# Mutating a helical minibinder against a bacterial PadR family regulator

The binder covered a mostly helical surface of a bacterial PadR family transcriptional regulator, where leucines and alanines formed a nonpolar patch bordered by acidic side chains.

Target sequence: MASNNDQDLRRLEYHVLLALAAGALYGYAVKDAVLEDSGGALNPRAGSLYRVFARLLSRGFVEQVEHEPSEPHPGLERKYYGLTRSGRTALESETARLRPMLLL

Starting minibinder, 73 residues: QSVFLMKLAKELKKFKTNKDRIKFLKKVVKALEKMLENSGNGSKSEVGATKRQKVMAEILLEHVIKLYRAENS

Backbone model:
């Protein structure tokens, strides 16, 4: 139902923030990090991932950053995404929110 | 949630005090730092995953330190 889809979107948002916490990445690399960090549970389609990026950009949690000039990407997306200060705070807050649940 | 975060949470439950949880998390961060030092020729995805694990451990460490300080203030 709609609640399962919303739950997946919230999980995807968290994992996107996490993926960017170790450095700026382009969209394809974020997808791989999300898949790996979730143990295979999240394998977002491009549309879902771009919707999450748009939302995180709108909220000021993520920003587009300069393309790294040493990485050639012929015909691929050239936009890199980085975590903003408020995005880092959101990641830290969400991680802290899970602490009581994990100790139950 | 993250598989690594869930594993850390399970380990943290085994300790009775936040002082011991801090000690454990510091060891985890140090071990991950050593892995990154030793992974000069490791795969790009393995290095990335280890860096993200270090970020998660550091976030948890920062929060447990905050709790410990609140207990002692």
């Amino acid at each position: 139902m709609a609640s399962n889809n919303d739950q997946d979107l919230r999980r995807l948002e968290y994992h996107v923030l996490l993926a960017l916490a170790a450095g700026a990445l382009y969209g394809y690399a974020v997808k791989d990090a999300v898949l790996e960090d979730s143990g295979g549970a999240l394998n977002p389609r491009a549309g879902s991932l771009y919707r999450v990026f748009a939302r995180l950009l709108s909220r000021g949690f993520v920003e587009q950053v300069e393309h790294e000039p040493s990485e050639p990407h012929p015909g691929l997306e050239r936009k890199y995404y980085g975590l903003t200060r408020s995005g880092r705070t959101a990641l830290e807050s969400e991680t802290a929110r899970l602490r009581p649940m994990l100790l139950l | 949630q993250s598989v690594f975060l869930m594993k850390l949470a399970k380990e943290l439950k085994k300790f009775k005090t936040n002082k011991d949880r801090i000690k454990f998390l510091k060891k985890v961060v140090k071990a991950l730092e050593k892995m990154l030092e030793n992974s000069g020729n490791g795969s790009k995805s393995e290095v990335g995953a280890t860096k993200r694990q270090k970020v998660m451990a550091e976030i948890l460490l920062e929060h447990v330190i905050k709790l410990y300080r609140a207990e002692n203030s």

All structures and outcomes here came from computed predictions of the interface, and no affinity was measured.

In the starting model, binder helix 1 laid L5, A9 and K13 along the target's C-terminal stretch, from T95 to L103. Binder helix 3 presented R52, V55, M56, I59 and H63 to a surface running from target D37 across L18 to A96. Each mutant was compared with the template, meaning the best design up to that point.

## M56V

M56V was predicted to boost binding. In helix 3, both the old methionine and the new valine rested against target L18. Elsewhere, binder Q1 gained a backbone hydrogen bond to target H15, and binder S2 met target D37. The shorter side chain may have let the binder settle closer while keeping its nonpolar contact. This mutant became the template.

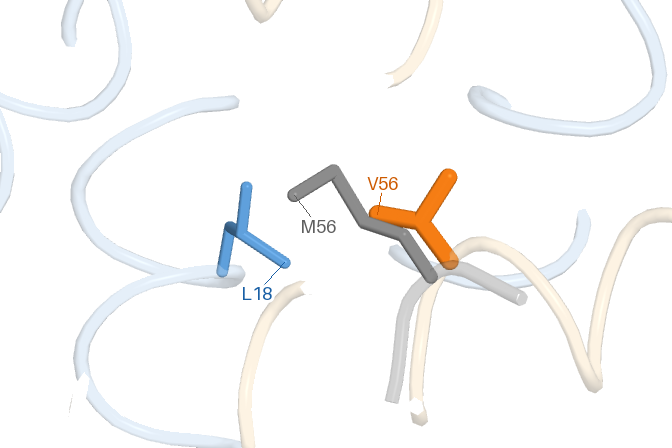
M56V beside target L18, with the old side chain in gray, the new one in orange and the target in blue. Throughout, dashed lines are the polar contacts of just the one model drawn; some don't hold up in repeat predictions, and the text doesn't count them.

## A70R

A70R was computed to be neutral. Near the end of helix 3, neither alanine nor arginine made a lasting contact with the target, so the added charge apparently had no partner. The template was kept.

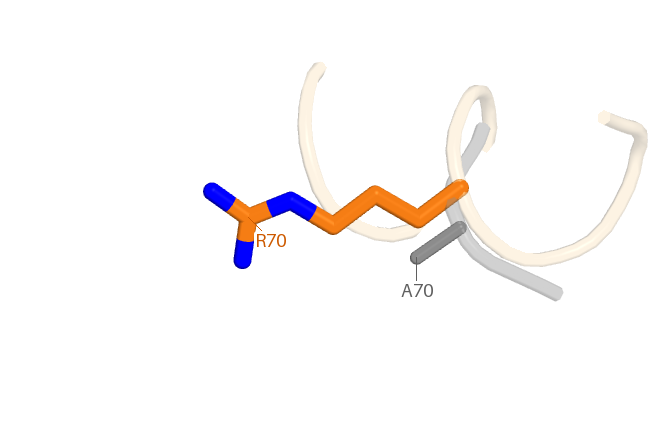
A70R, with no target residue near enough to be drawn.

## V55Q/I59Y

V55Q/I59Y brought a large predicted loss. In the template's helix 3, V55 lay against target A21, and I59 against target L91, E92 and T95. The mutant could not be placed reliably. A polar amide or a bulky ring could each have disrupted this close packing, but their effects were not separated.

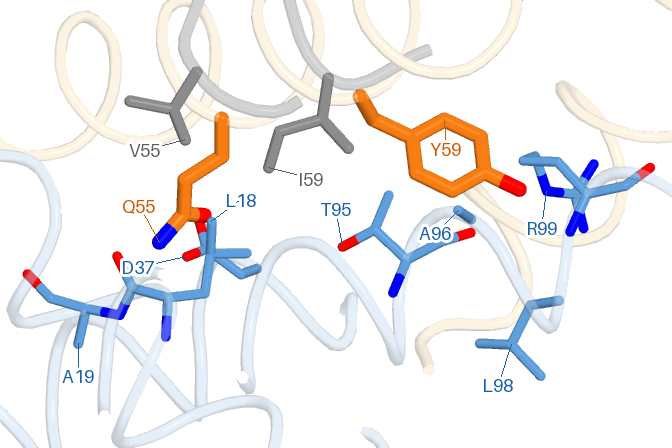
V55Q/I59Y laid onto the template's pose, with target residues including L18, A19, T95 and L98.

## L12I/K51E

L12I/K51E was expected to reduce affinity and was dropped. In helix 1, L12 had no stable target contact, and isoleucine only grazed target L104. In helix 3, glutamate kept the lysine's contact with target A22, while binder S2 lost target D37. A negative charge may have suited this acid-bordered site poorly, although the β-branched isoleucine could also have contributed.

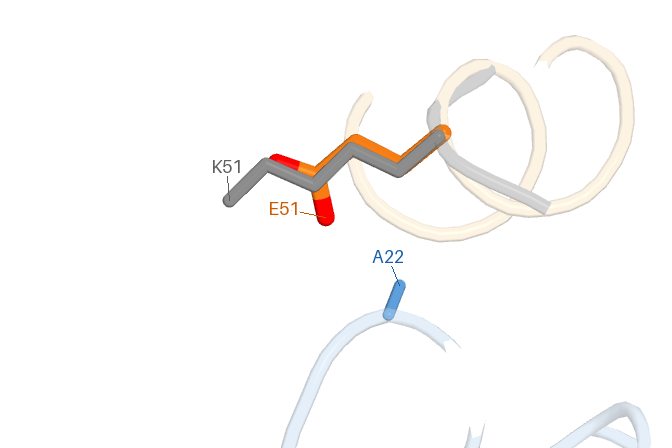
K51E next to target A22.

## Q1M/R52P

Q1M/R52P was computed to be strongly unfavorable. Binder Q1 had touched target H15 and L98. Binder R52 had stretched across target L18, A19 and A33 and formed salt bridges with E36 and D37. No dependable bound arrangement emerged for the mutant. Proline removed the charge and probably distorted helix 3, though a share for Q1M could not be excluded.

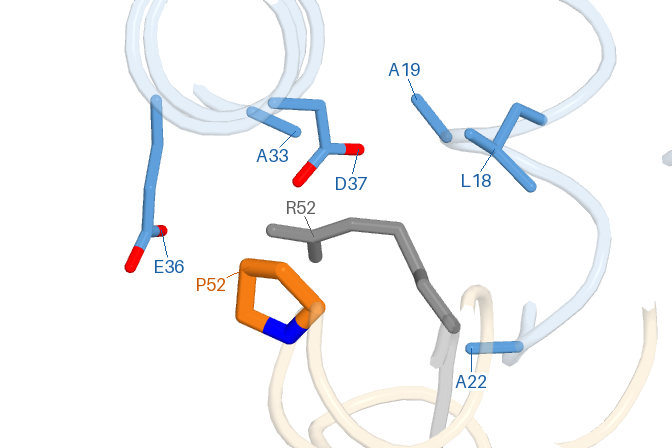
R52P superimposed on the template's pose, among target L18, A19, A22, A33, E36 and D37.

## V56F/H63F

V56F/H63F was predicted to diminish binding sharply. These helix 3 positions had contacted target L18 and A96, respectively, and with two phenylalanines the binder's placement became uncertain. One or both rings may have been too large for the space between the helices.

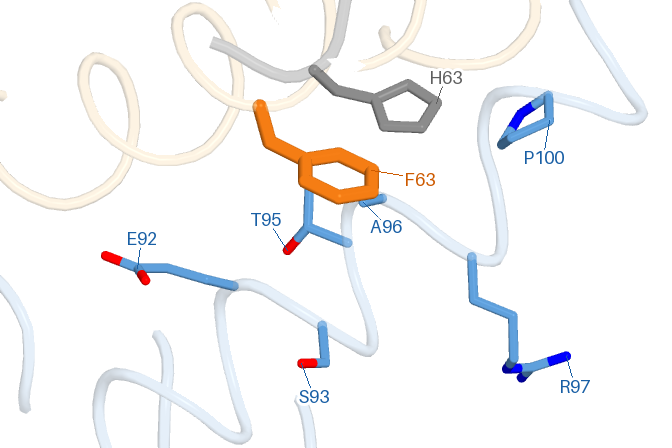
H63F laid onto the template's pose, near target E92, T95, A96 and P100.

## L5E/G48A

L5E/G48A left predicted affinity about the same and was not retained. Binder position 5 traded its packing against target T95 and L98 for a hydrogen bond to Y14. In helix 3, A48 lacked the glycine's faint contact with target A22, which binder K51 also lost. The new bond may have offset these losses, or the old contacts may have been worth little.

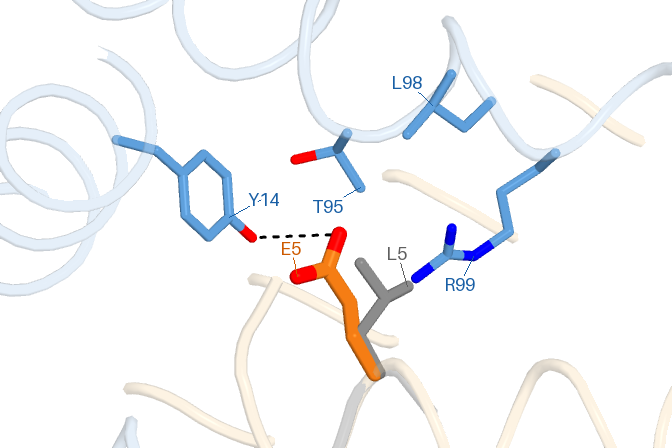
L5E with target Y14, T95, L98 and R99.

## L12F

L12F was expected neither to help nor to hurt. The ring reached target L103, where leucine had lacked a partner. Binder L5 shifted from target T95 to L102 and binder L60 picked up T95, but the binder's N-terminus lost its hydrogen bond to target H15 and the S2 contact with target D37. Gains and losses seemed to cancel, and the template stood.

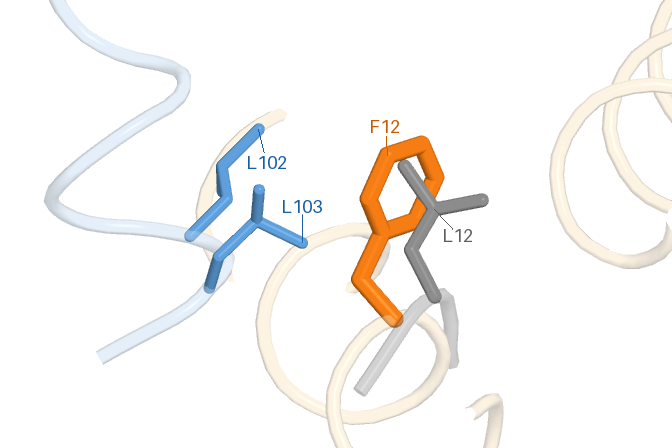
L12F beside target L102 and L103.

## R52E

For R52E, the predicted loss was large. Arginine had paired with target E36 and D37 while lying across the adjoining nonpolar residues, and glutamate left the binder without a credible pose. This single mutation isolated position 52: a shorter, negative side chain presumably gave up packing and turned attraction into repulsion.

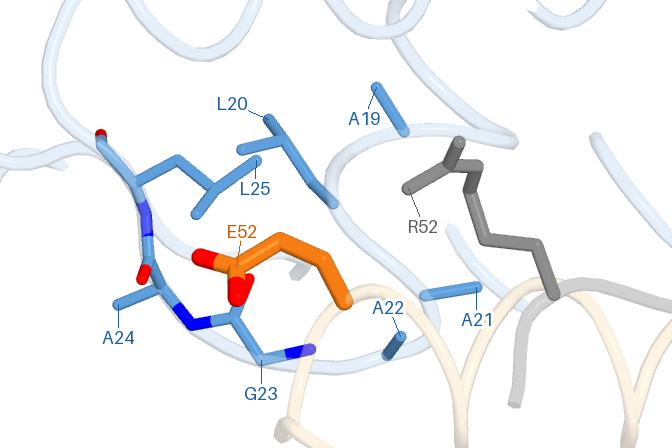
R52E overlaid on the template's pose, with target residues A19 through L25.

## S2R/L12Q

S2R/L12Q was expected to hurt binding badly. Binder S2 had sat against target D37, whereas L12 had no regular target partner, and the mutant's position on the target was unresolved. Arginine might have been repelled by target R11, or glutamine might have weakened the binder's own hydrophobic packing.

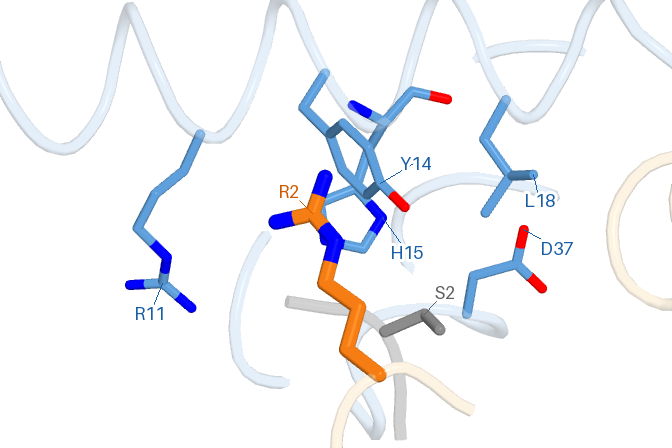
S2R laid onto the template's pose, near target R11, Y14, H15, L18 and D37.

## S2Y

S2Y made no appreciable difference to predicted binding. In the N-terminal loop, tyrosine exchanged the serine's contact with target D37 for R11, Y14 and L98. Binder Q1, V3 and L5 also gained contacts with target A41, D37 and L102, respectively. The contacts did not explain why this extra packing earned nothing, and serine stayed.

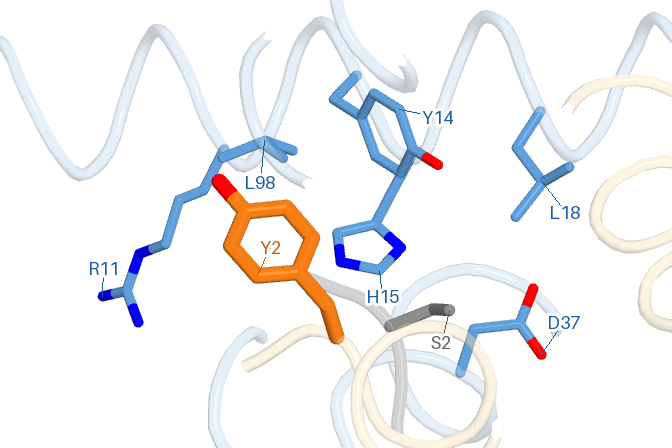
S2Y among target R11, Y14, H15, L18, D37 and L98.

## A49M

A49M was computed to be highly unfavorable. The helix 3 alanine had only brushed target E36, yet methionine yielded no trustworthy complex. So faint a contact explained little, although a long side chain one turn from binder R52 might have crowded its salt bridges.

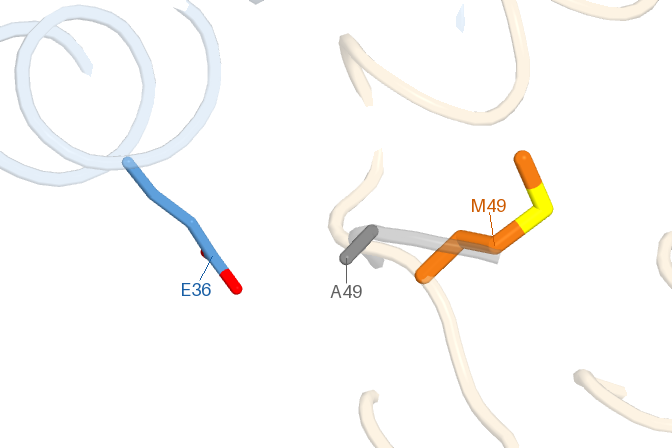
A49M superimposed on the template's pose, beside target E36.

## M6Y

With M6Y, expected affinity was essentially unchanged. Tyrosine reached from helix 1 to target M101, whereas the original methionine had made no persistent contact. The added contact apparently offered little, and the mutation was not carried forward.

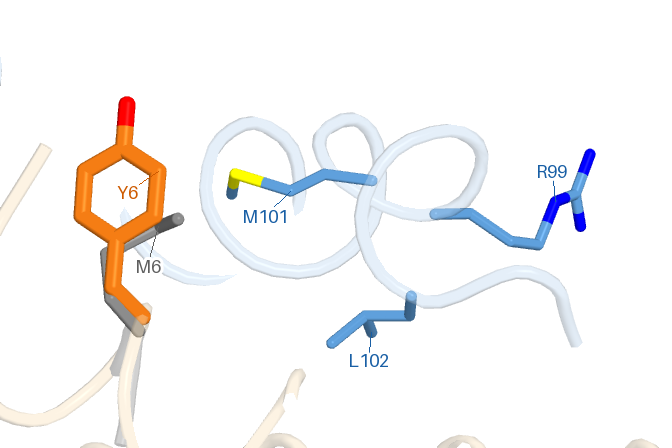
M6Y with target R99, M101 and L102.

## V55I

V55I was a predicted tie with the template. Isoleucine kept the valine's contact with target A21 and added A22. This spot seemed to accept either branched nonpolar side chain, and valine remained.

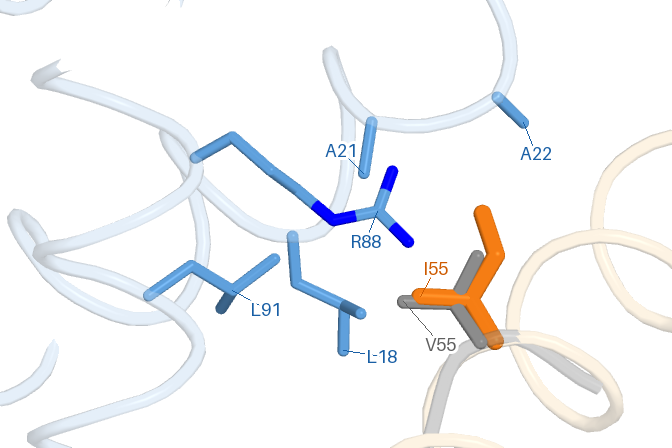
V55I among target L18, A21, A22, R88 and L91.

## L5G

L5G was expected to enhance affinity. Leucine had leaned on target T95 and L98, while glycine held no lasting contact. Binder A9 also lost target L102, but binder L60 gained T95. Removing the side chain may have let helix 3 seat better, which the longer glutamate tried earlier might not have allowed. The same L60 contact had appeared with L12F without benefit, however, so the contacts gave only a partial explanation. L5G joined M56V in the template.

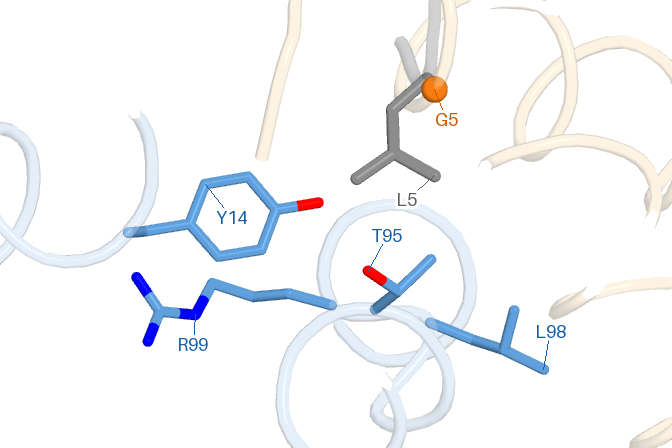
L5G with target Y14, T95, L98 and R99.

## K13A/G42L

K13A/G42L gave a predicted gain, and both mutations were kept. In helix 1, lysine had rested on target L104, while alanine just skimmed M101. Loop position 42 had no steady partner on the target before or after. The contacts did not account for the gain. Alanine may have stabilized the helix, or replacing glycine may have stiffened the loop, but neither was tested alone.

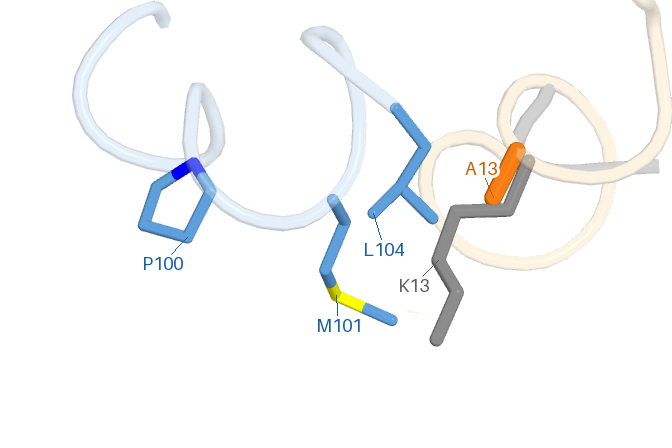
K13A near target P100, M101 and L104.

## L5G/K13A/G42L/M56V together

The best design overall carried these four mutations and showed a large predicted gain over the start, with a confidently modelled interface.

Final sequence: QSVFGMKLAKELAKFKTNKDRIKFLKKVVKALEKMLENSGNLSKSEVGATKRQKVVAEILLEHVIKLYRAENS

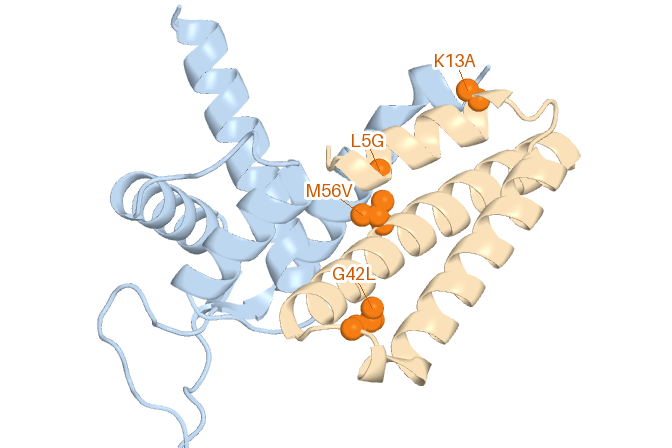
The whole final complex, with the target in pale blue, the binder in pale orange and the side chains changed from the start as orange spheres.

## What the predictions favored

The predictions favored a binder helix that combined a positive anchor with compact nonpolar side chains. The anchor was binder R52, which covered target L18, A19 and A33 and formed a salt bridge with D37. Beside it, valine or isoleucine at position 55 suited target A21, and valine at 56 suited target L18 better than methionine did. Binder I59, L60 and H63 continued this face over target L91, E92, T95, A96 and L98.

At the binder's N-terminus, S2 and the backbone of V3 held target D37, and Q1 hydrogen-bonded to the backbone of target E94. Binder M6 and A9 supplied nonpolar cover for target M101, and glycine was preferred to leucine at position 5. Aromatic rings at 2, 6 or 12 added contacts without predicted benefit.

The clearest things to avoid were a negative charge at binder position 52 and a long side chain such as methionine at 49. Paired mutations also cautioned, less specifically, against proline at 52, glutamine at 55, aromatic rings at 56, 59 or 63, and the combinations L12I/K51E and S2R/L12Q.